Biochemist: The target is a DUF4303 domain-containing protein from an unclassified Streptomyces, possibly just one domain of it: MREAAVGVLERFPEELRPEIYALSFRIWRIDADDRHPYVAIGYNTESQYEREKFPGGEDEARWNYAYWLLDGFEALGNVPDDPVGARVYVEEVKQLGVWYDGEFDLGRVLDDDDLSARTDLLRLHFYDAVIDLARHLHADGVIEKVLGRPLPVVVFDMDCPGWEAHATEYANPPELVADFMAWQSAAEDL

The starting design is a 63-residue minibinder: SKRPYYTQILVMAKYLGKAELFTPSVSSKLADRMIDEGIENNSLSVEKAVKEAAKEVEAGEIS

Predicted complex (target, then binder):
């Protein structure tokens, strides 16, 4: 995952790099099946922020990823577009004993304690992998090397409201996410 | 806080091409429904919840 992620950063449009102010690690899964998770590695730009901002909502437009660029980013994980990562992921979760076979059916999963437990572990394993990826890219200075400066990595799951505060805090040096965390805290006051 | 729910509702509504259906009133009601149903760690329910709400708005059942 690490080498592939470096490649994704290196393919970001060079003309946009000066205006990138945050990276996005957007987690989702094919057909709601936690055996097929992916992370879309992307960014948001000052230009996109300017297009979306509104009076009194500047922090909202800056940090609420619903206003960000989300389409067209490369995805890594157990997905067709990442065949190498898919094989490594499947081997890894099989070695951990949390993989299961058969057609996906959410009703079947929710009714079976073993499948529910495996599904939870599959999700948590992928969460850990994505957070560790961001931490590694910071620690090795890859973000700064490729993009010219350290940037916050906002980590979120399309299906887990509120997890992004925890994930983003763990994924970044505290100084890079101070503004994001302040925006998160301001919502609690209203 | 309801903000994480509003964020997820808006992201999913934009993904589905139905953002115009999710006024503040609709979004607030959907967020309350999602909280009541415990949609916090269930991967299926955000997309399903938004799709169902969109159908209800189109049918005039929620506003």
């Amino acid at each position: 995952m690490r080498e592939a992620a470096v490649g994704v950063l290196e393919r970001f449009p060079e003309e946009l790099r000066p205006e990138i102010y945050a990276l996005s690690f957007r987690i989702w899964r094919i057909d709601a099946d936690d055996r097929h998770p992916y992370v879309a590695i992307g960014y948001n730009t000052e230009s996109q922020y300017e297009r979306e901002k509104f009076p009194g909502g500047e922090d909202e437009a800056r940090w609420n990823y619903a206003y960000w660029l989300l389409d067209g980013f490369e995805a890594l994980g157990n997905v067709p577009d990442d065949p190498v990562g898919a094989r490594v992921y499947v081997e890894e979760v099989k070695q951990l004993g949390v993989w299961y076979d058969g057609e996906f059916d959410l009703g079947r999963v929710l009714d079976d304690d073993d499948l529910s437990a495996r599904t939870d572990l599959l999700r948590l394993h992928f969460y850990d992998a994505v957070i560790d990826l961001a931490r590694h890219l910071h620690a090795d200075g890859v973000i700064e090397k490729v993009l010219g400066r350290p940037l916050p990595v906002v980590v979120f799951d399309m299906d887990c409201p509120g997890w992004e505060a925890h994930a983003t805090e763990y994924a970044n040096p505290p100084e890079l996410v101070a503004d994001f965390m302040a925006w998160q805290s301001a919502a609690e006051d209203l | 806080s309801k903000r994480p729910y509003y964020t997820q509702i808006l992201v999913m509504a934009k993904y589905l091409g139905k953002a115009e259906l999710f006024t503040p009133s609709v979004s607030s009601k959907l967020a309350d429904r999602m909280i009541d149903e415990g949609i916090e760690n269930n991967s299926l329910s955000v997309e399903k919840a938004v799709k169902e709400a969109a159908k209800e708005v189109e049918a005039g059942e929620i506003s």

How does it sit?

Structural biologist: All the structures and outcomes here come from computation, with nothing measured at the bench. The binder's first helix supplies most of the interface. Its Arg3 forms a salt bridge with the target's Glu60, while its Thr7, Gln8 and Lys14 hydrogen-bond to the target's Asn64, Tyr65 and Ala66 backbone, respectively. Its Met12 and Tyr15 rest against the target's Trp28, and its third helix adds some contact.

Biochemist: What happens in the opening round, with proline in place of Gln8?

Structural biologist: Gln8 hydrogen-bonds to the target's Tyr65 and Asp157 backbone and touches Met158 and Pro161. Predicted binding is about the same, so the starting design remains the template, the best so far on which each mutation is made. Proline keeps the nonpolar contacts but loses the hydrogen bonds. The binder shifts, and its Ser43 reaches the target's Trp28 and Asp159, which may compensate.

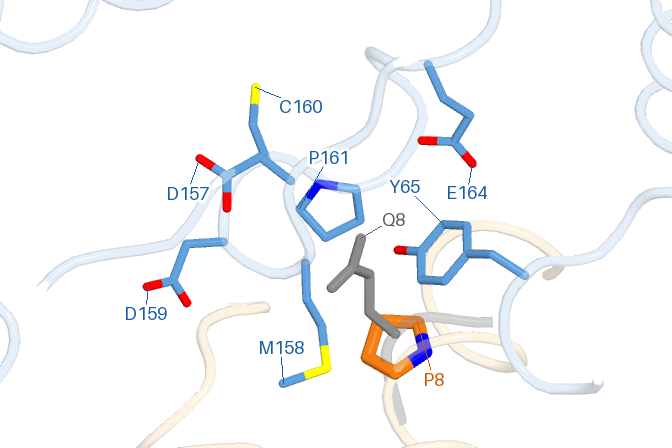
Proline in place of Gln8 near the target's Tyr65, Met158 and Pro161, with the old side chain gray, the new one orange and target residues blue. Each close-up shows one of several predicted models, with close polar atoms joined by dashes; only those that persist from model to model count as bonds in the text.

Biochemist: And leucine in place of Ile39?

Structural biologist: Ile39 lies in a loop, with no lasting hold on the target. The design ranks about level, and the template stands. Leucine makes no consistent contact either, so this looks like a neutral exchange of similar side chains.

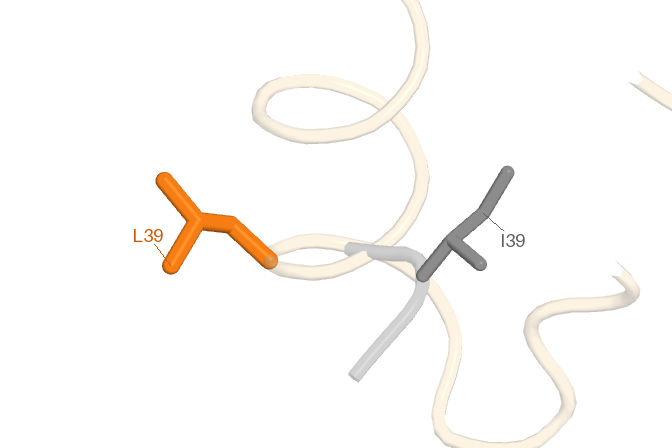
Leucine in place of Ile39, with the old binder overlaid on the new pose and no target residue near enough to draw.

Biochemist: What about tyrosine in place of Val11?

Structural biologist: Val11, in the first helix, nestles against the target's Tyr65, Ala66 and Met158. Predicted affinity increases greatly, and this becomes the template. Tyrosine keeps those neighbors, extends to Leu70 and Phe156, and hydrogen-bonds to Arg26. The ring probably fills a largely hydrophobic pocket that valine leaves partly empty, with a polar partner for its hydroxyl.

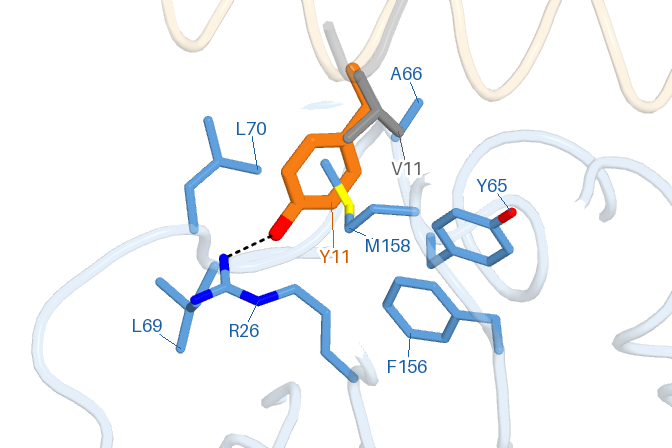
Tyrosine in place of Val11 among the target's Arg26, Tyr65, Ala66, Leu70, Phe156 and Met158.

Biochemist: How does methionine fare in place of Ser43?

Structural biologist: Ser43, in the third helix, only grazes the target's Leu106 and Leu110. The mutant is predicted to bind much worse and is dropped. Methionine reaches the target's Trp28 and Met158, but the binder moves, and its Pro4 and Tyr5 lose contact with the target's Gly162 and Pro161. The longer side chain may fit poorly here.

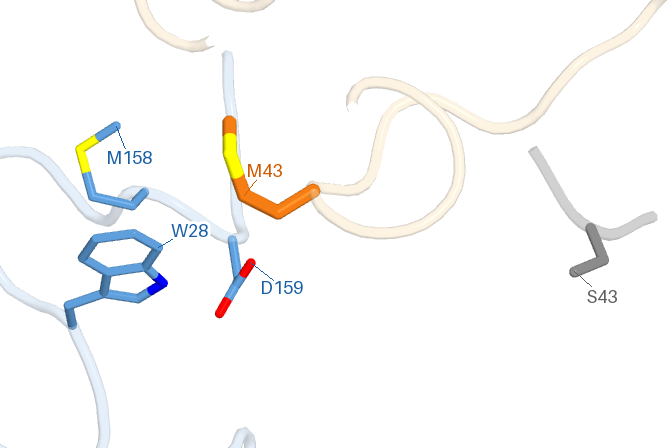
Methionine in place of Ser43 beside the target's Trp28, Met158 and Asp159, with the old binder overlaid on the new pose.

Biochemist: Suppose we have aspartate in place of Glu47.

Structural biologist: Glu47, also in the third helix, leans on the target's Trp28. Predicted binding is weaker, so glutamate stays. Aspartate only brushes Trp28 and Asp159. It has the same charge but is one carbon shorter, which suggests that reach matters.

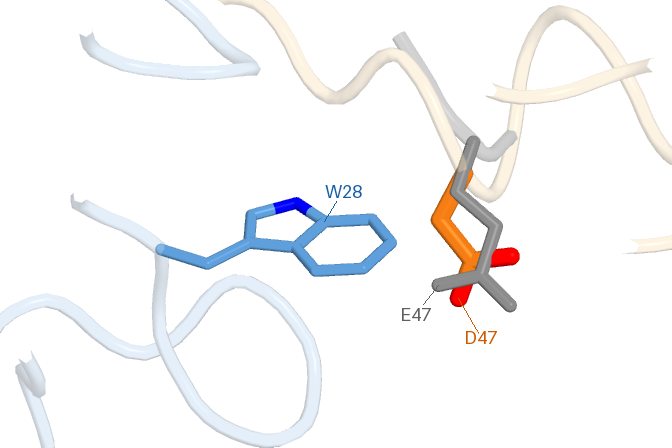
Aspartate in place of Glu47 next to the target's Trp28.

Biochemist: What does serine in place of Asn41 do?

Structural biologist: This loop residue touches the target's Leu110. The design ranks far lower, and the template is unchanged. The binder repositions, with serine against the target's Pro161, and its Gln8 trades a hydrogen bond to the target's Tyr65 for one to the Met158 backbone. Asparagine may help shape the loop, but the contacts alone don't explain so large a drop.

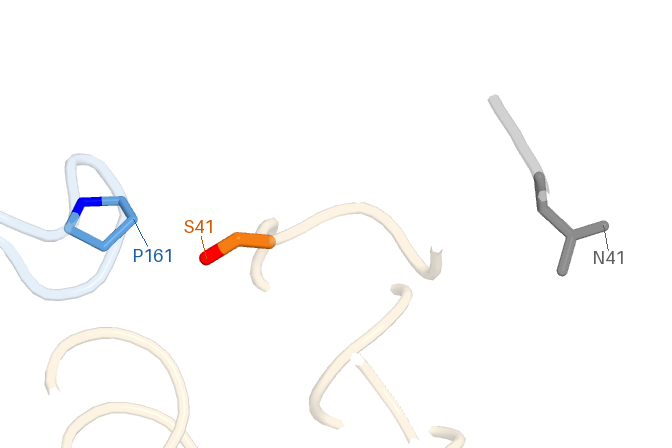
Serine in place of Asn41 near the target's Pro161, with the old binder overlaid on the new pose.

Biochemist: And a round with lysine in place of Tyr11?

Structural biologist: Tyr11 occupies the pocket around the target's Tyr65, Leu70 and Met158 and bonds to Arg26. By the model, the mutant is far less likely to bind, so tyrosine stays. No reliable placement of the binder emerges, leaving no contacts to read. Presumably a positive charge is unwelcome among hydrophobic side chains and beside an arginine.

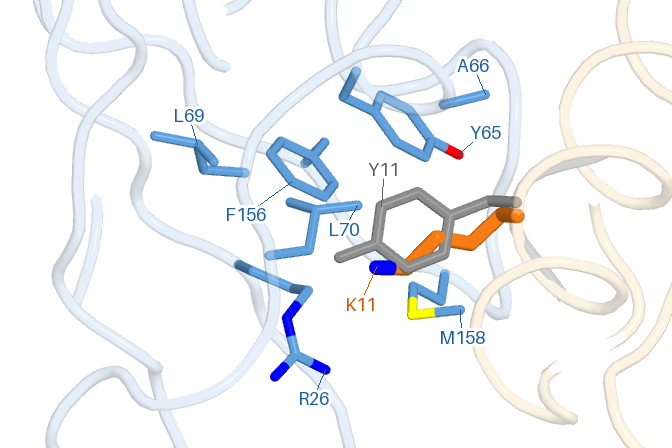
Lysine in place of Tyr11, with the target's Arg26, Tyr65, Leu70 and Met158.

Biochemist: What about isoleucine in place of Lys14?

Structural biologist: Lys14, in the first helix, hydrogen-bonds to the target's Ala66 backbone and lies against Leu70. Predicted affinity decreases sharply, and the mutation is discarded. Here too, the binder's position is uncertain. Isoleucine is short and branched, and its side chain cannot donate a hydrogen bond, which is a plausible cause.

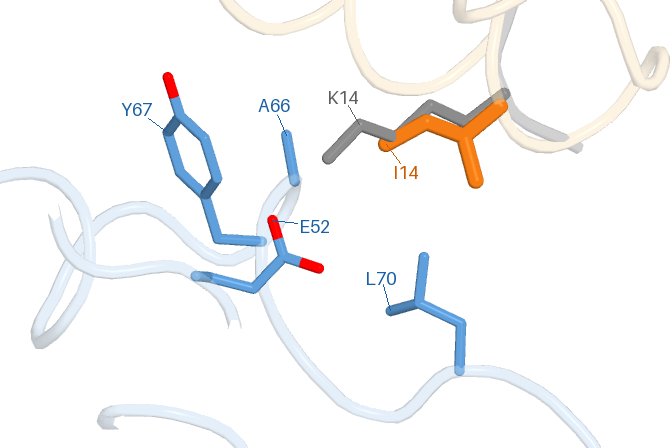
Isoleucine in place of Lys14 near the target's Ala66, Tyr67 and Leu70.

Biochemist: How about glutamate in place of Lys48?

Structural biologist: Lys48 is in the third helix and has no persistent partner on the target. The mutant ranks lower and is set aside. Glutamate finds no partner either, while the binder's Gln8 and Leu44 lose nonpolar contact with the target's Tyr65 and Pro161. Added negative charge may be unfavorable near this acidic target, though no direct contact shows that.

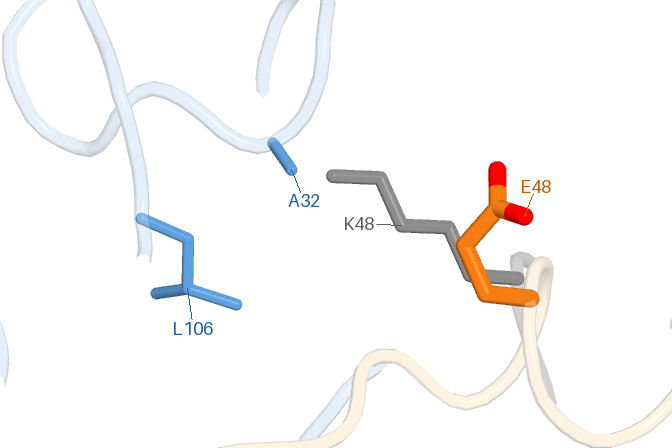
Glutamate in place of Lys48, with the target's Ala32 and Leu106.

Biochemist: What happens with arginine in place of Lys14?

Structural biologist: The template still has lysine bonded to the target's Ala66 backbone and touching Leu70. Predicted binding is much stronger, and Arg14 joins Tyr11 in the new template. Arginine hydrogen-bonds to the backbone of both Ala66 and Trp68, and lies along Tyr67 and Leu70. Its broad guanidinium group probably bridges backbone oxygens more readily than lysine's amine. The binder also shifts, giving up some contacts near its N-terminus while its Ser43 gains a hydrogen bond to the target's Trp28, so the benefit may not be purely local.

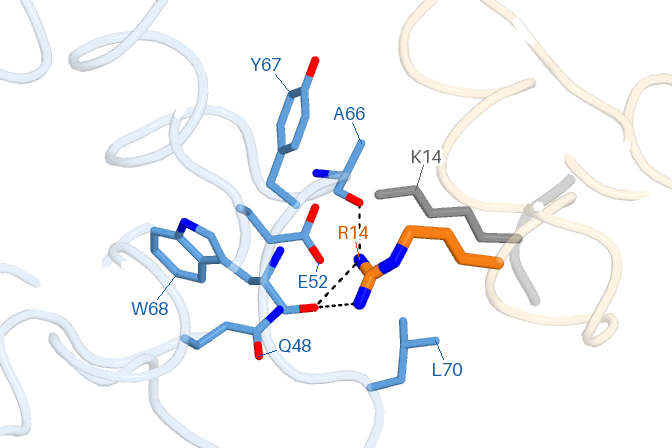
Arginine in place of Lys14 alongside the target's Ala66, Tyr67, Trp68 and Leu70.

Biochemist: On this template, what does methionine in place of Ser43 do?

Structural biologist: Ser43 now hydrogen-bonds to the target's Trp28 and Asp159 through its side chain, and to Asp159 through its backbone. The mutant is predicted to bind worse, so serine remains. Methionine keeps the backbone bond and touches Trp28 and Met158, but the hydroxyl's bonds vanish, and the binder's Met12 leaves Trp28. Both templates seem to prefer the small polar residue.

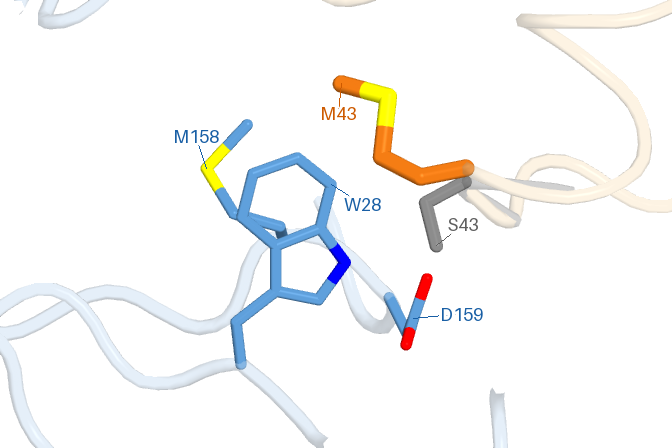
Methionine in place of Ser43 by the target's Trp28, Met158 and Asp159.

Biochemist: And leucine in place of Tyr15?

Structural biologist: Tyr15, in the first helix, rests against the target's Trp28. Predicted affinity decreases steeply, and tyrosine is retained. Leucine scarcely reaches Trp28 or Leu70, and the binder's Met12 contact and Ser43 hydrogen bond with Trp28 also disappear. The aromatic ring likely holds this cluster together.

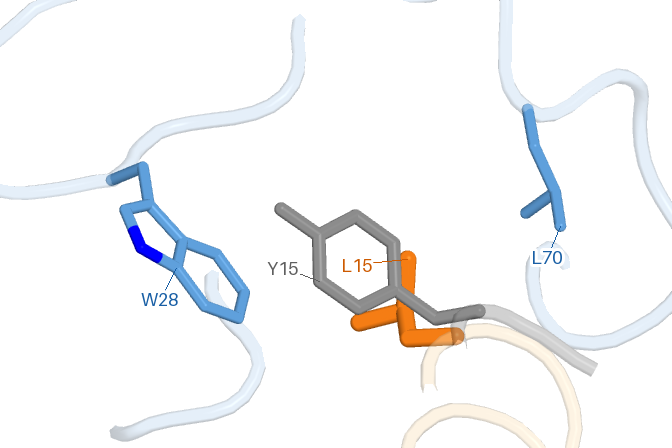
Leucine in place of Tyr15 near the target's Trp28 and Leu70.

Biochemist: What comes of valine in place of Pro4?

Structural biologist: Pro4, early in the first helix, now just skims the target's Pro161. The design ranks lower, and proline stays. Valine actually makes fuller contact, with Pro161 and Gly162, so the contacts don't account for the result. Proline's rigidity may suit the start of the helix.

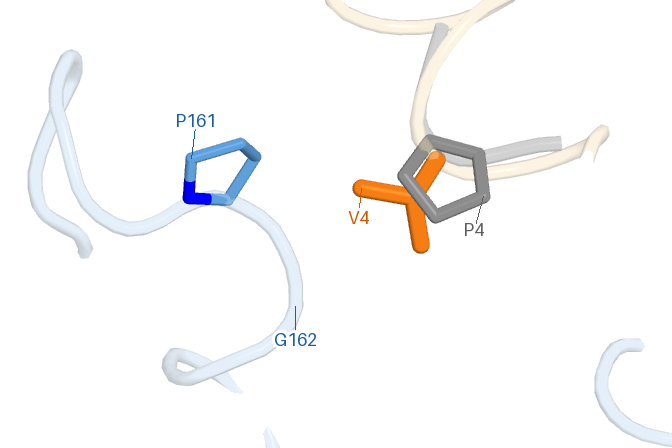
Valine in place of Pro4 beside the target's Pro161 and Gly162.

Biochemist: How does phenylalanine do in place of Arg14?

Structural biologist: Arg14 bridges the backbone of the target's Ala66 and Trp68 and contacts Tyr67 and Leu70. The model makes binding much less likely, so the template holds. Phenylalanine touches the target's Asp71 instead, the backbone bonds are gone, and the binder's Tyr11 loses its bond to Arg26. Together with isoleucine, this suggests that hydrophobic bulk cannot replace a long hydrogen-bond donor.

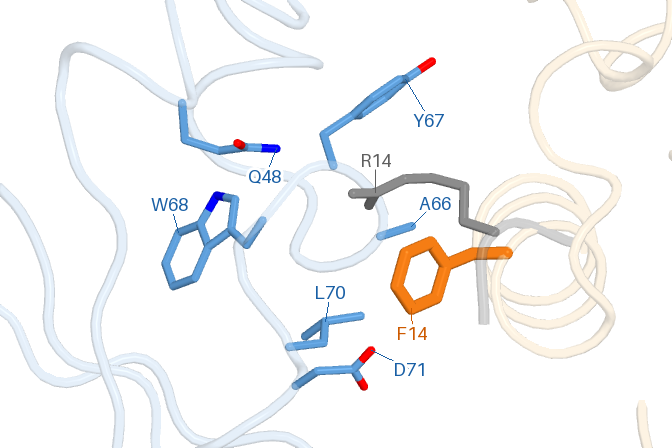
Phenylalanine in place of Arg14, with the target's Ala66, Trp68, Leu70 and Asp71.

Biochemist: And glutamate in place of Leu10?

Structural biologist: Leu10, in the first helix, covers the target's Ala66 and Tyr67. Predicted binding is far weaker, and the mutation is not kept. Glutamate hardly meets either residue, probably because its charge favors water over this nonpolar surface.

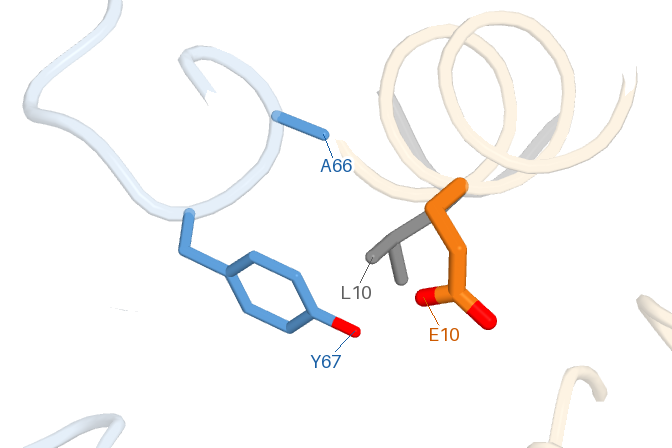
Glutamate in place of Leu10 next to the target's Ala66 and Tyr67.

Biochemist: Which design comes out best overall?

Structural biologist: The one with tyrosine in place of Val11 and arginine in place of Lys14. It ranks far above the start, and its interface is predicted with confidence: SKRPYYTQILYMARYLGKAELFTPSVSSKLADRMIDEGIENNSLSVEKAVKEAAKEVEAGEIS

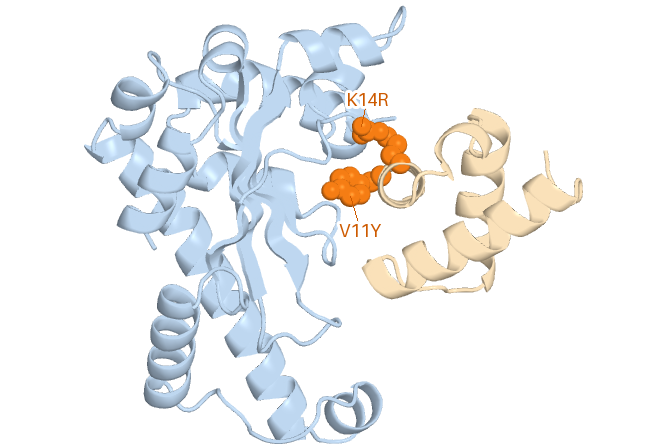
The whole final complex, with the target pale blue, the binder pale orange and the side chains that differ from the start as orange spheres.

Biochemist: So what does this target want from a binder?

Structural biologist: The predictions favor an interface carried by the first helix. Binder position 11 suits tyrosine, filling the pocket by the target's Tyr65, Leu70 and Met158 and bonding to Arg26. Position 14 suits arginine, donating hydrogen bonds to the Ala66 and Trp68 backbone. Position 10 favors a hydrophobic side chain over the target's Ala66 and Tyr67, and position 15 an aromatic ring against its Trp28, supported by a small polar residue at 43. The binder's Arg3, Thr7 and Gln8 add polar links, though the first two are untested and Gln8 appears replaceable in the starting design.

The predictions also favor keeping the binder's Pro4, Asn41, Glu47 and Lys48. They argue against a charge at 10 or 11, a hydrophobic residue at 14, a smaller aliphatic one at 15 and bulk at 43, even when the substitute makes new contacts.